Scientist: The target is a bacterial four helix bundle protein, with this sequence: MSDLIPKHGGYRKLKSFQVAQLVYDITVRFCDRYIGRRSRTHDQMVQAARSGVQNIAEGSQASATSKKTELKLTQVARASLEELKLDYEDFLRQRGLVQWERAHPLRQELIDRRCQTADEVAAWVVEVAKKSGHCGQNGQCGQNLENPPLSTGSTESTRSTRSTLSTLSTTTYPELSANATLVLLTVACSLLDRQVERLAQDFEKEGGFTERLYKVRTAKRRSAP

The starting minibinder has this sequence: SRARREREEDLARWLSMSDEEISAANGRISRLILESSRAIRRGESIDAVFEEFVERLRALGLGLDTVAQNLLALAAMAGIPPEKEAELLERLQ

This is the structural model for those sequences.
């Protein structure tokens, strides 16, 4: 029993991993739909999201053998998700779309929804868009059920004409989807910040970098002259 | 010792901060790591980027162990080779 090394799939139970994985799934769909596969931005955003997920998992798996490695990889994940936050912010800014303020009520509404899949986030975006249409001057802002937000694949023709140009597809869905992802990124980053703080305290109790560098230098002097 | 005093000051600072202040500080540190990594990947001198990176982290009041932790993350993101990483860690002292 005690000599069995558990297969560490435990990172899949980490809230930070679960939220980062959801962000990655959303980001792939977001980039495919609103940015395009030929853009360098597409590859950069997908890679940042992927790096976040991968480094959380690898850091958690290192916890049994090296606190230094776990801390390093957790910090790389945090930086990768920060990069992705900046990319979504740039998307909104460059297209003249609105980024939600910190106090925006939809932020907490999404968090409370506890979405686990990209489809659930997409459904929430549609729900929000309907509420905006009912409260806004458009009253009858139609939902384009053939082009839901964050849909998979690129089945739409690039030569589409009259049926694919709508405010929902070009403005509303990308704005809501980017803001939703920024909320989830804030949650993931907050969870990682707590992990980094705990890991930094544990590493300090082991003497930190300063003590480890001293031990290396002392060992070299004993073996050299 | 300088290292001990800096660890004590760093701990006191973090203990006085709210969760939101800690998150903002970590965000600023992460953005510095990204800026520095991009500079190195564009071909700027690793040594010059390192000196500015350390200076800016120290200006935030961070102790040497915290700077070393973030240097490892920078090295991983920027693709700094292990031998150069070790050299940079030694130069922190």
């Amino acid at each position: 029993m005690s000599d069995l090394i558990p297969k560490h799939g435990g990172y899949r139970k980490l809230k930070s991993f679960q939220v980062a994985q959801l962000v990655y799934d959303i980001t792939v769909r977001f980039c495919d739909r609103y940015i395009g596969r030929r853009s360098r931005t597409h590859d950069q955003m997908v890679q940042a999201a992927r790096s976040g997920v991968q480094n959380i998992a690898e850091g958690s798996q290192a916890s049994a053998t090296s606190k230094k490695t776990e801390l390093k990889l957790t910090q790389v994940a945090r930086a990768s998700l920060e990069e992705l936050k900046l990319d979504y912010e740039d998307f909104l800014r460059q297209r003249g779309l609105v980024q939600w303020e910190r106090a925006h009520p939809l932020r907490q509404e999404l968090i409370d929804r506890r979405c686990q899949t990209a489809d659930e986030v997409a459904a929430w975006v549609v729900e929000v868009a309907k509420k905006s249409g009912h409260c806004g001057q458009n009253g009858q802002c139609g939902q384009n059920l053939e082009n839901p937000p964050l849909s998979t694949g690129s089945t739409e023709s690039t030569r589409s004409t009259r049926s694919t140009l709508s405010t929902l597809s070009t403005t509303t869905y990308p704005e809501l989807s980017a803001n939703a992802t920024l909320v989830l990124l804030t949650v993931a980053c907050s969870l990682l910040d707590r992990q980094v703080e705990r890991l930094a305290q544990d590493f300090e109790k082991e003497g930190g970098f300063t003590e480890r560098l001293y031990k290396v230098r002392t060992a070299k002097r004993r073996s050299a002259p | 010792s300088r290292a001990r005093r800096e660890r004590e000051e760093d701990l006191a600072r973090w203990l006085s901060m709210s969760d939101e202040e800690i998150s903002a500080a970590n965000g600023r540190i992460s953005r510095l790591i990204l800026e520095s990594s991009r500079a190195i990947r564009r071909g700027e001198s690793i040594d010059a980027v390192f000196e500015e990176f350390v200076e800016r982290l120290r200006a935030l009041g961070l102790g040497l162990d915290t700077v070393a932790q973030n240097l490892l993350a920078l090295a991983a993101m920027a693709g700094i080779p292990p031998e150069k990483e070790a050299e940079l860690l030694e130069r922190l002292q």

Colleague: Every structure and outcome here is a computational prediction, not a laboratory measurement.

Scientist: With the starting design as the reference, what do the binder mutations N26Q and A73M do?

Colleague: Together they are predicted to be severely damaging. In the reference, Asn26 on binder helix 2 hydrogen bonds to target Asp193, and Ala73 on helix 4 rests against target Gln75. The candidate has no reliable pose, so its contacts are unknown. Both side chains grow and might crowd the interface, but neither can be blamed individually from this pair.

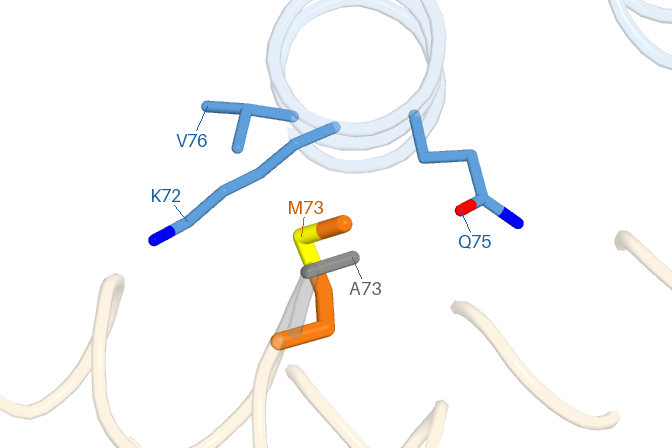
A73M near target Lys72, Gln75 and Val76, with the old side chain gray, the new one orange and target residues blue. Throughout, dashed lines are the polar contacts of just the one model drawn; the description keeps to bonds found in a majority of the models.

Scientist: What about D65Q with Q69N, both on helix 4?

Colleague: That pair is also predicted to be very damaging. Binder Asp65 hydrogen bonds to the backbone of target Phe209 and Thr210, and to the Thr210 side chain, while binder Gln69 lies against target Leu71 and Phe209. No dependable placement emerges after the mutations. Hydrogen bonds and close packing both depend on reach, so lengthening one residue and shortening the other may spoil the fit.

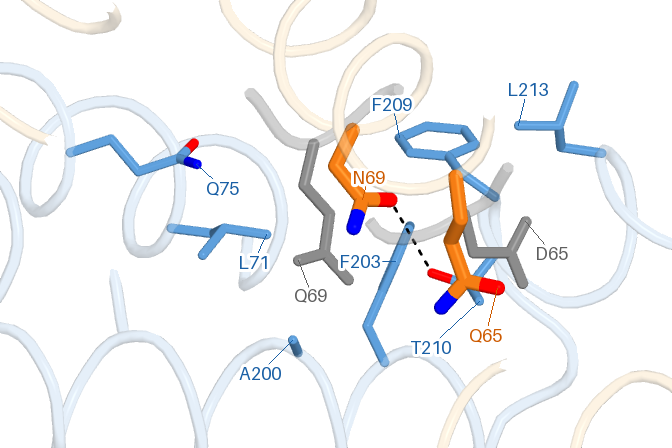
D65Q and Q69N, with target residues including Leu71, Phe209 and Thr210.

Scientist: How does R31V with L89F fare?

Colleague: It is predicted to be damaging. Arg31 on binder helix 2 forms a salt bridge with target Glu82 and leans on target Leu86. Valine, short and uncharged, only grazes them. Position 89 on helix 5 hardly reaches target Leu213 as either leucine or phenylalanine, so losing the arginine is the likelier cause.

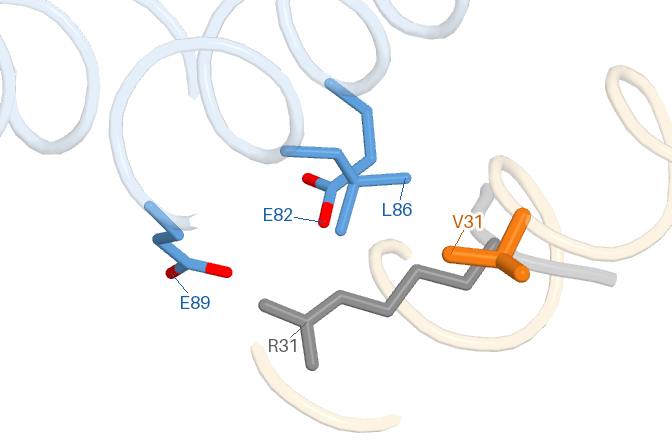
R31V beside target Glu82, Leu86 and Glu89.

Scientist: And if L89F is paired with R7Q?

Colleague: Again the combination is predicted to be damaging. Arg7 on binder helix 1 lies against target Glu204, whereas neither Gln7 nor Phe89 keeps a consistent hold on the target. Removing a positive charge near a glutamate could matter, though L89F is common to both candidates and may carry its own cost.

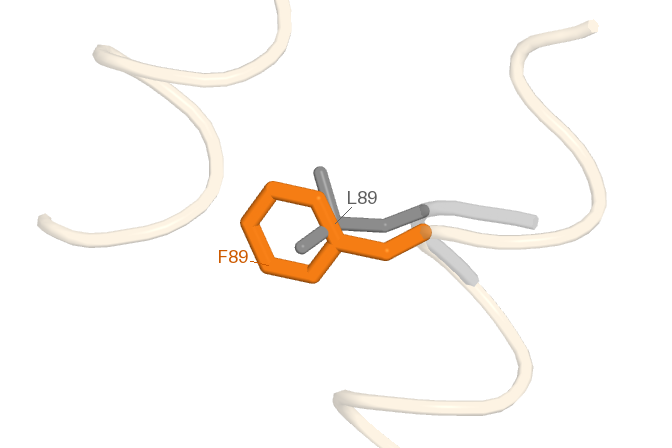
L89F, with the old binder superimposed on the new pose and no target residue near enough to draw.

Scientist: What happens with R31K and L72Y?

Colleague: They are predicted to be highly damaging. Leu72 on binder helix 4 nestles against target Lys68, Lys72 and Phe209, and binder Arg31 has its bridge to target Glu82. The candidate cannot be placed with confidence. Lysine preserves the charge, while tyrosine adds bulk and a hydroxyl, so I suspect the tyrosine, though the pair doesn't separate them.

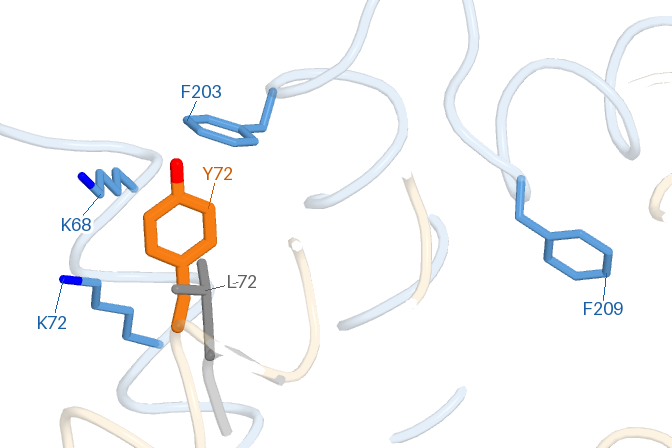
L72Y among target Lys68, Lys72, Phe203 and Phe209.

Scientist: What about L72I alone?

Colleague: This mutation is predicted to be damaging. Isoleucine still meets target Lys72 and Phe209 but loses Lys68. Binder Leu89 and Glu90 pick up contacts with target Leu213 and Arg217, without making up the difference. Since isoleucine matches leucine in size but branches nearer the backbone, this site seems sensitive to shape.

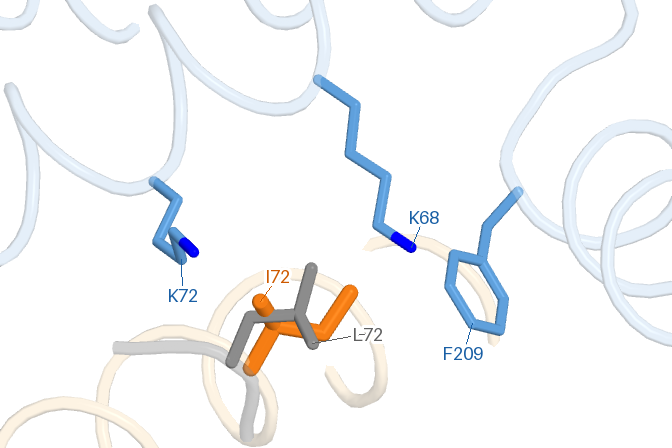
L72I against target Lys68, Lys72 and Phe209.

Scientist: How does T66R compare with the starting design?

Colleague: It is predicted to be strongly advantageous, and becomes the reference. Thr66 on binder helix 4 has no lasting contact with the target. Arginine reaches across target Ala200 and forms salt bridges with Glu197 and Glu204, and binder Asn70 gains a hydrogen bond to target Gln75. A long, positive side chain appears well matched to this acidic stretch of helix.

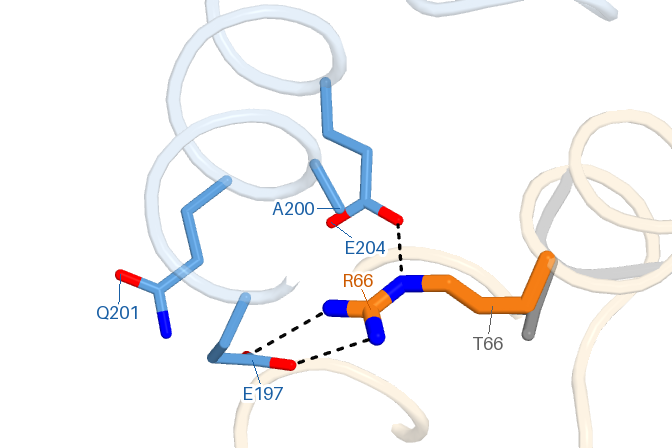
T66R facing target Glu197, Ala200, Gln201 and Glu204.

Scientist: With Arg66 in place, what does A76D do?

Colleague: It is predicted to be tolerated, with no real change, so the reference stays. Ala76 on binder helix 4 already touches target Lys72. Aspartate adds a salt bridge to it and a contact with target Val76. Elsewhere, some contacts appear and others vanish, including binder Ala73 against target Gln75, so gains and losses may cancel.

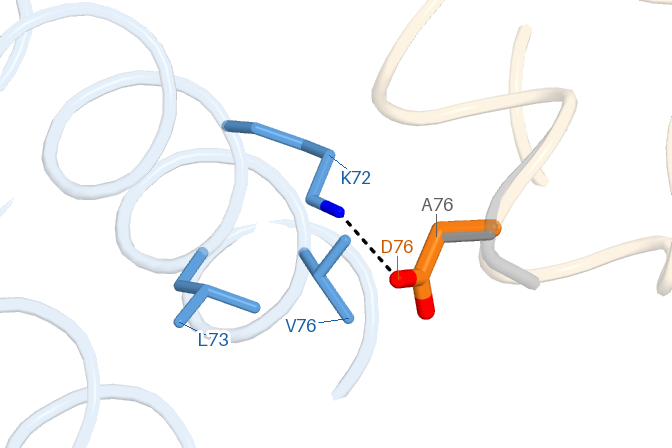
A76D near target Lys72, Leu73 and Val76.

Scientist: And I22V, on helix 2?

Colleague: That too is predicted to be tolerated, and isn't carried forward. Binder Ile22 only brushes target Asp193, and the smaller valine makes no persistent contact. There seems to be little to lose by trimming it.

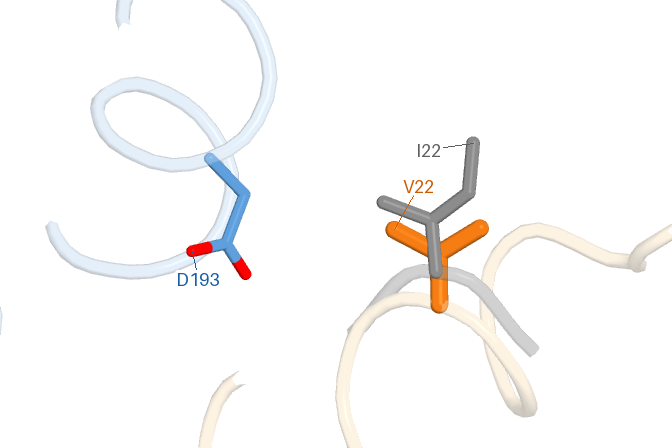
I22V beside target Asp193.

Scientist: What about L34R, further along that helix?

Colleague: This one is predicted to be severely damaging. Binder Leu34 sits against target Glu82 and Glu83. Arginine keeps only the Glu83 contact and forms no salt bridge, despite the acidic neighbours. The position probably needs compact, nonpolar packing more than an opposite charge.

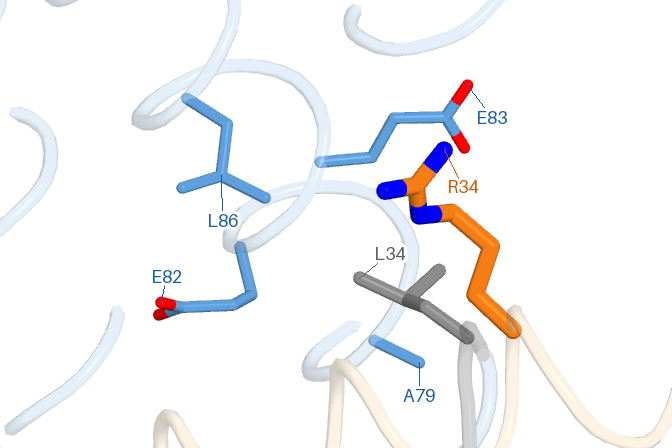
L34R among target Ala79, Glu82, Glu83 and Leu86.

Scientist: How does G27E with L34V do?

Colleague: The pair is predicted to be advantageous, and both mutations join T66R in the reference. Gly27 on binder helix 2 scarcely meets target Arg78 and Glu82, whereas glutamate forms a salt bridge with target Lys85, at the price of approaching the negative Glu82. Binder Val34 stays nonpolar, keeping target Glu83 and exchanging Glu82 for Leu86.

Elsewhere, binder Arg7 and Leu11 gain contacts with target Gly207 and Lys205, while the losses include binder Asn26's hydrogen bond to target Asp193. Either mutation, or both, could supply the benefit.

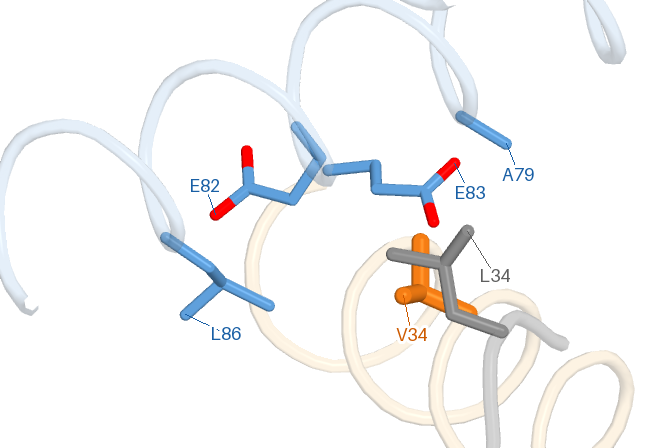
L34V among target Ala79, Glu82, Glu83 and Leu86.

Scientist: What do A3M and R66V do to that reference?

Colleague: They are predicted to be very damaging. Position 3 on binder helix 1 touches target Thr210 as either residue. Val66, however, loses the bridges to target Glu197 and Glu204, and binder Arg7 lets go of target Gly207. The missing Arg66 is the natural explanation, although A3M may contribute.

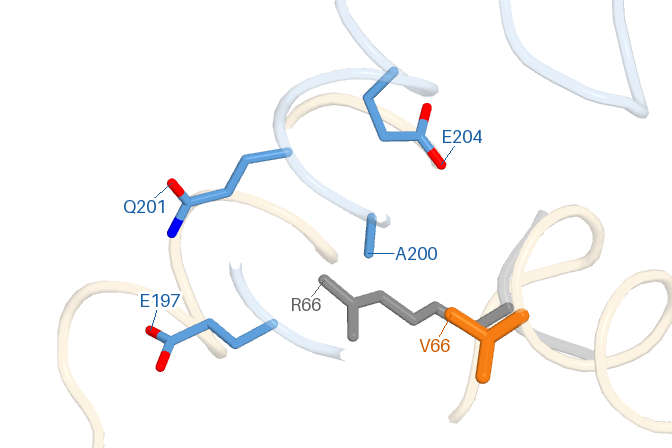
R66V facing target Glu197, Ala200, Gln201 and Glu204.

Scientist: What about introducing tyrosines with W14Y and M77Y?

Colleague: They are predicted to be tolerated, leaving the reference as it is. On binder helix 1, Tyr14 rests on target Glu197 as tryptophan does. On helix 4, Met77 contacts target Ala79 and Glu83, while Tyr77 lies against Ala79 and Ser80 and hydrogen bonds to Glu83. Each replacement seems to cover roughly the same surface, and other contacts shift in both directions.

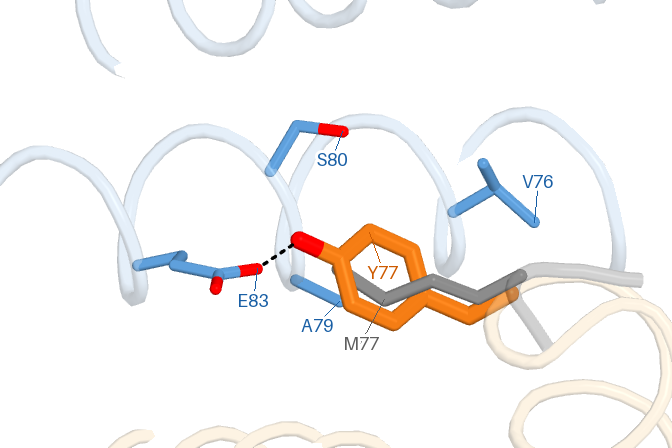
M77Y near target Val76, Ala79, Ser80 and Glu83.

Scientist: How does R66F fare by itself?

Colleague: It is predicted to be damaging. The salt bridges to target Glu197 and Glu204 disappear, and the ring only skims Ala200 and Glu204. Binder Trp14 also loses its contact with target Glu197. This suggests that bulk cannot replace the positive charge at position 66.

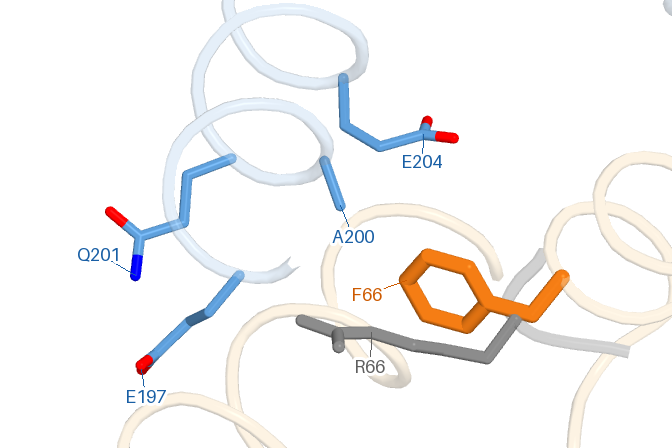
R66F beside target Glu197, Ala200, Gln201 and Glu204.

Scientist: And N26Q without A73M?

Colleague: Alone, it is predicted to be tolerated, about level with the reference, which keeps Asn26. Both residues touch target Asp193, and the longer glutamine also hydrogen bonds to target Gln75, for no clear gain. That points toward A73M as the trouble in the earlier pair, though the surrounding binder now differs.

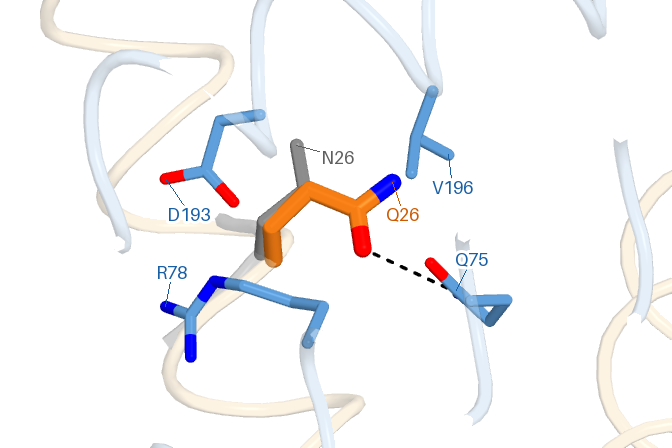
N26Q among target Gln75, Arg78, Asp193 and Val196.

Scientist: What happens with D10V and E90W?

Colleague: This candidate is predicted to be damaging. On binder helix 1, valine removes Asp10's negative charge from beside target Glu204 but makes no stable contact itself. On helix 5, tryptophan replaces Glu90's salt bridge to target Lys220 with simple packing. Binder Leu11 and Trp14 also lose their contacts. These losses may outweigh the relieved repulsion and the packing gained elsewhere.

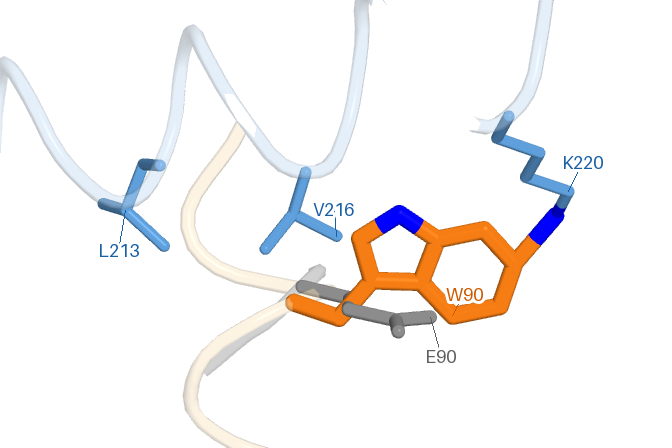
E90W near target Leu213, Val216 and Lys220.

Scientist: What about E27D with V34R?

Colleague: The combination is predicted to be severely damaging. In the reference, binder Glu27 bridges to target Lys85, and binder Val34 sits against target Glu83 and Leu86. The candidate has no trustworthy pose. Aspartate may be too short for the bridge, and the earlier L34R result makes the arginine a strong suspect.

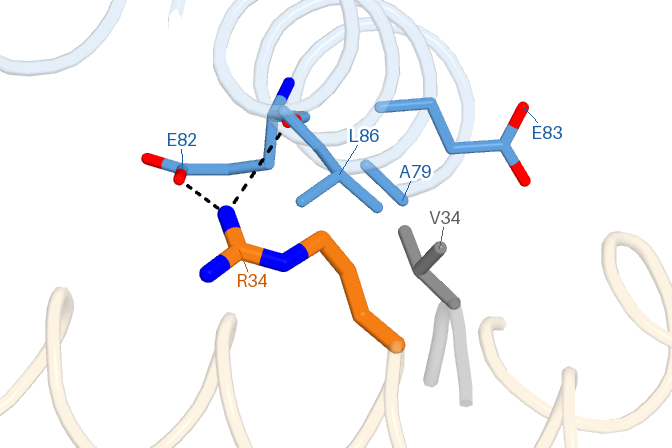
V34R among target Ala79, Glu82, Glu83 and Leu86.

Scientist: And L15T with R66K?

Colleague: These are predicted to be tolerated, with little difference, and aren't kept. Leu15 on binder helix 1 rests on target Gln201, which threonine hardly reaches. Binder Lys66 retains the bridge to target Glu197 but not the one to Glu204. Keeping a long, positive side chain appears to preserve much of what arginine provides.

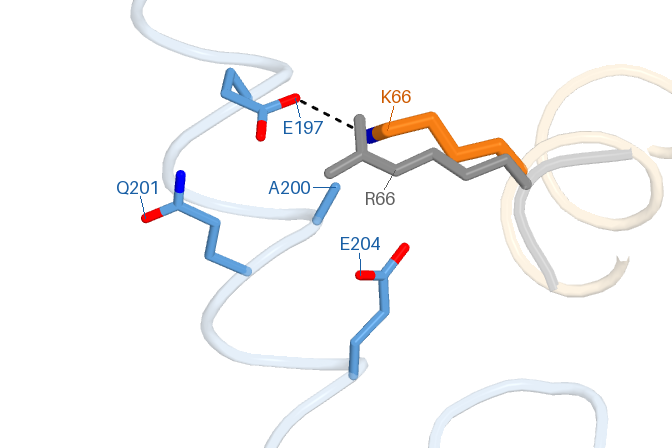
R66K facing target Glu197, Ala200, Gln201 and Glu204.

Scientist: Which candidate is best overall?

Colleague: The one carrying G27E, L34V and T66R, which is predicted to bind far better than the starting design and has a confidently modelled interface.

Its sequence is: SRARREREEDLARWLSMSDEEISAANERISRLIVESSRAIRRGESIDAVFEEFVERLRALGLGLDRVAQNLLALAAMAGIPPEKEAELLERLQ

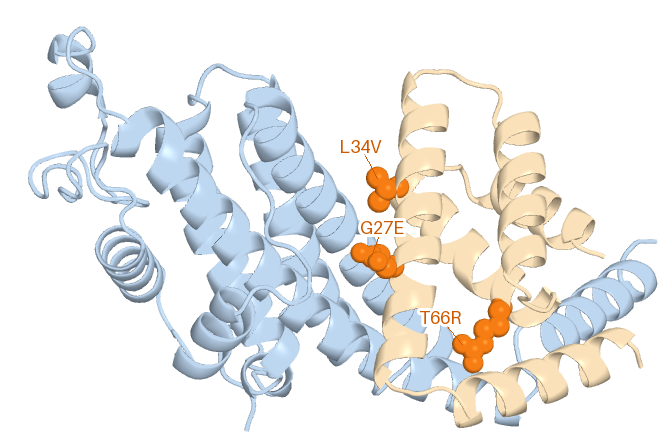
The whole final complex, with the target pale blue, the binder pale orange and the side chains changed by G27E, L34V and T66R as orange spheres.

Scientist: So what does this target want from a binder?

Colleague: Most clearly, the predictions favor a long, positive side chain at binder position 66, facing target Glu197 and Glu204. Arginine bridges both, and lysine appears acceptable. Along the same helix, they favor keeping Asp65 against the backbone of the target loop at Phe209 and Thr210, with Gln69 and Leu72 against Phe209 and a small residue at 73. Of those, only Leu72 is supported by a mutation made alone.

On binder helix 2, they favor valine or leucine at 34, flanked by matched charges: Glu27 toward target Lys85, Arg31 toward target Glu82 and Glu89, and the unvaried Arg38 toward target Glu83 and Asp87. Binder Arg7, near target Glu204 and Glu211, and binder Glu90, near target Lys220, also seem worth keeping, on evidence from paired mutations.

The predictions disfavor arginine at 34, uncharged residues at 66, a reshaped side chain at 72 and probably extra bulk at 73. Binder positions 14, 15, 22, 26, 76 and 77 allow some variation, but an added hydrogen bond or salt bridge there need not improve predicted binding.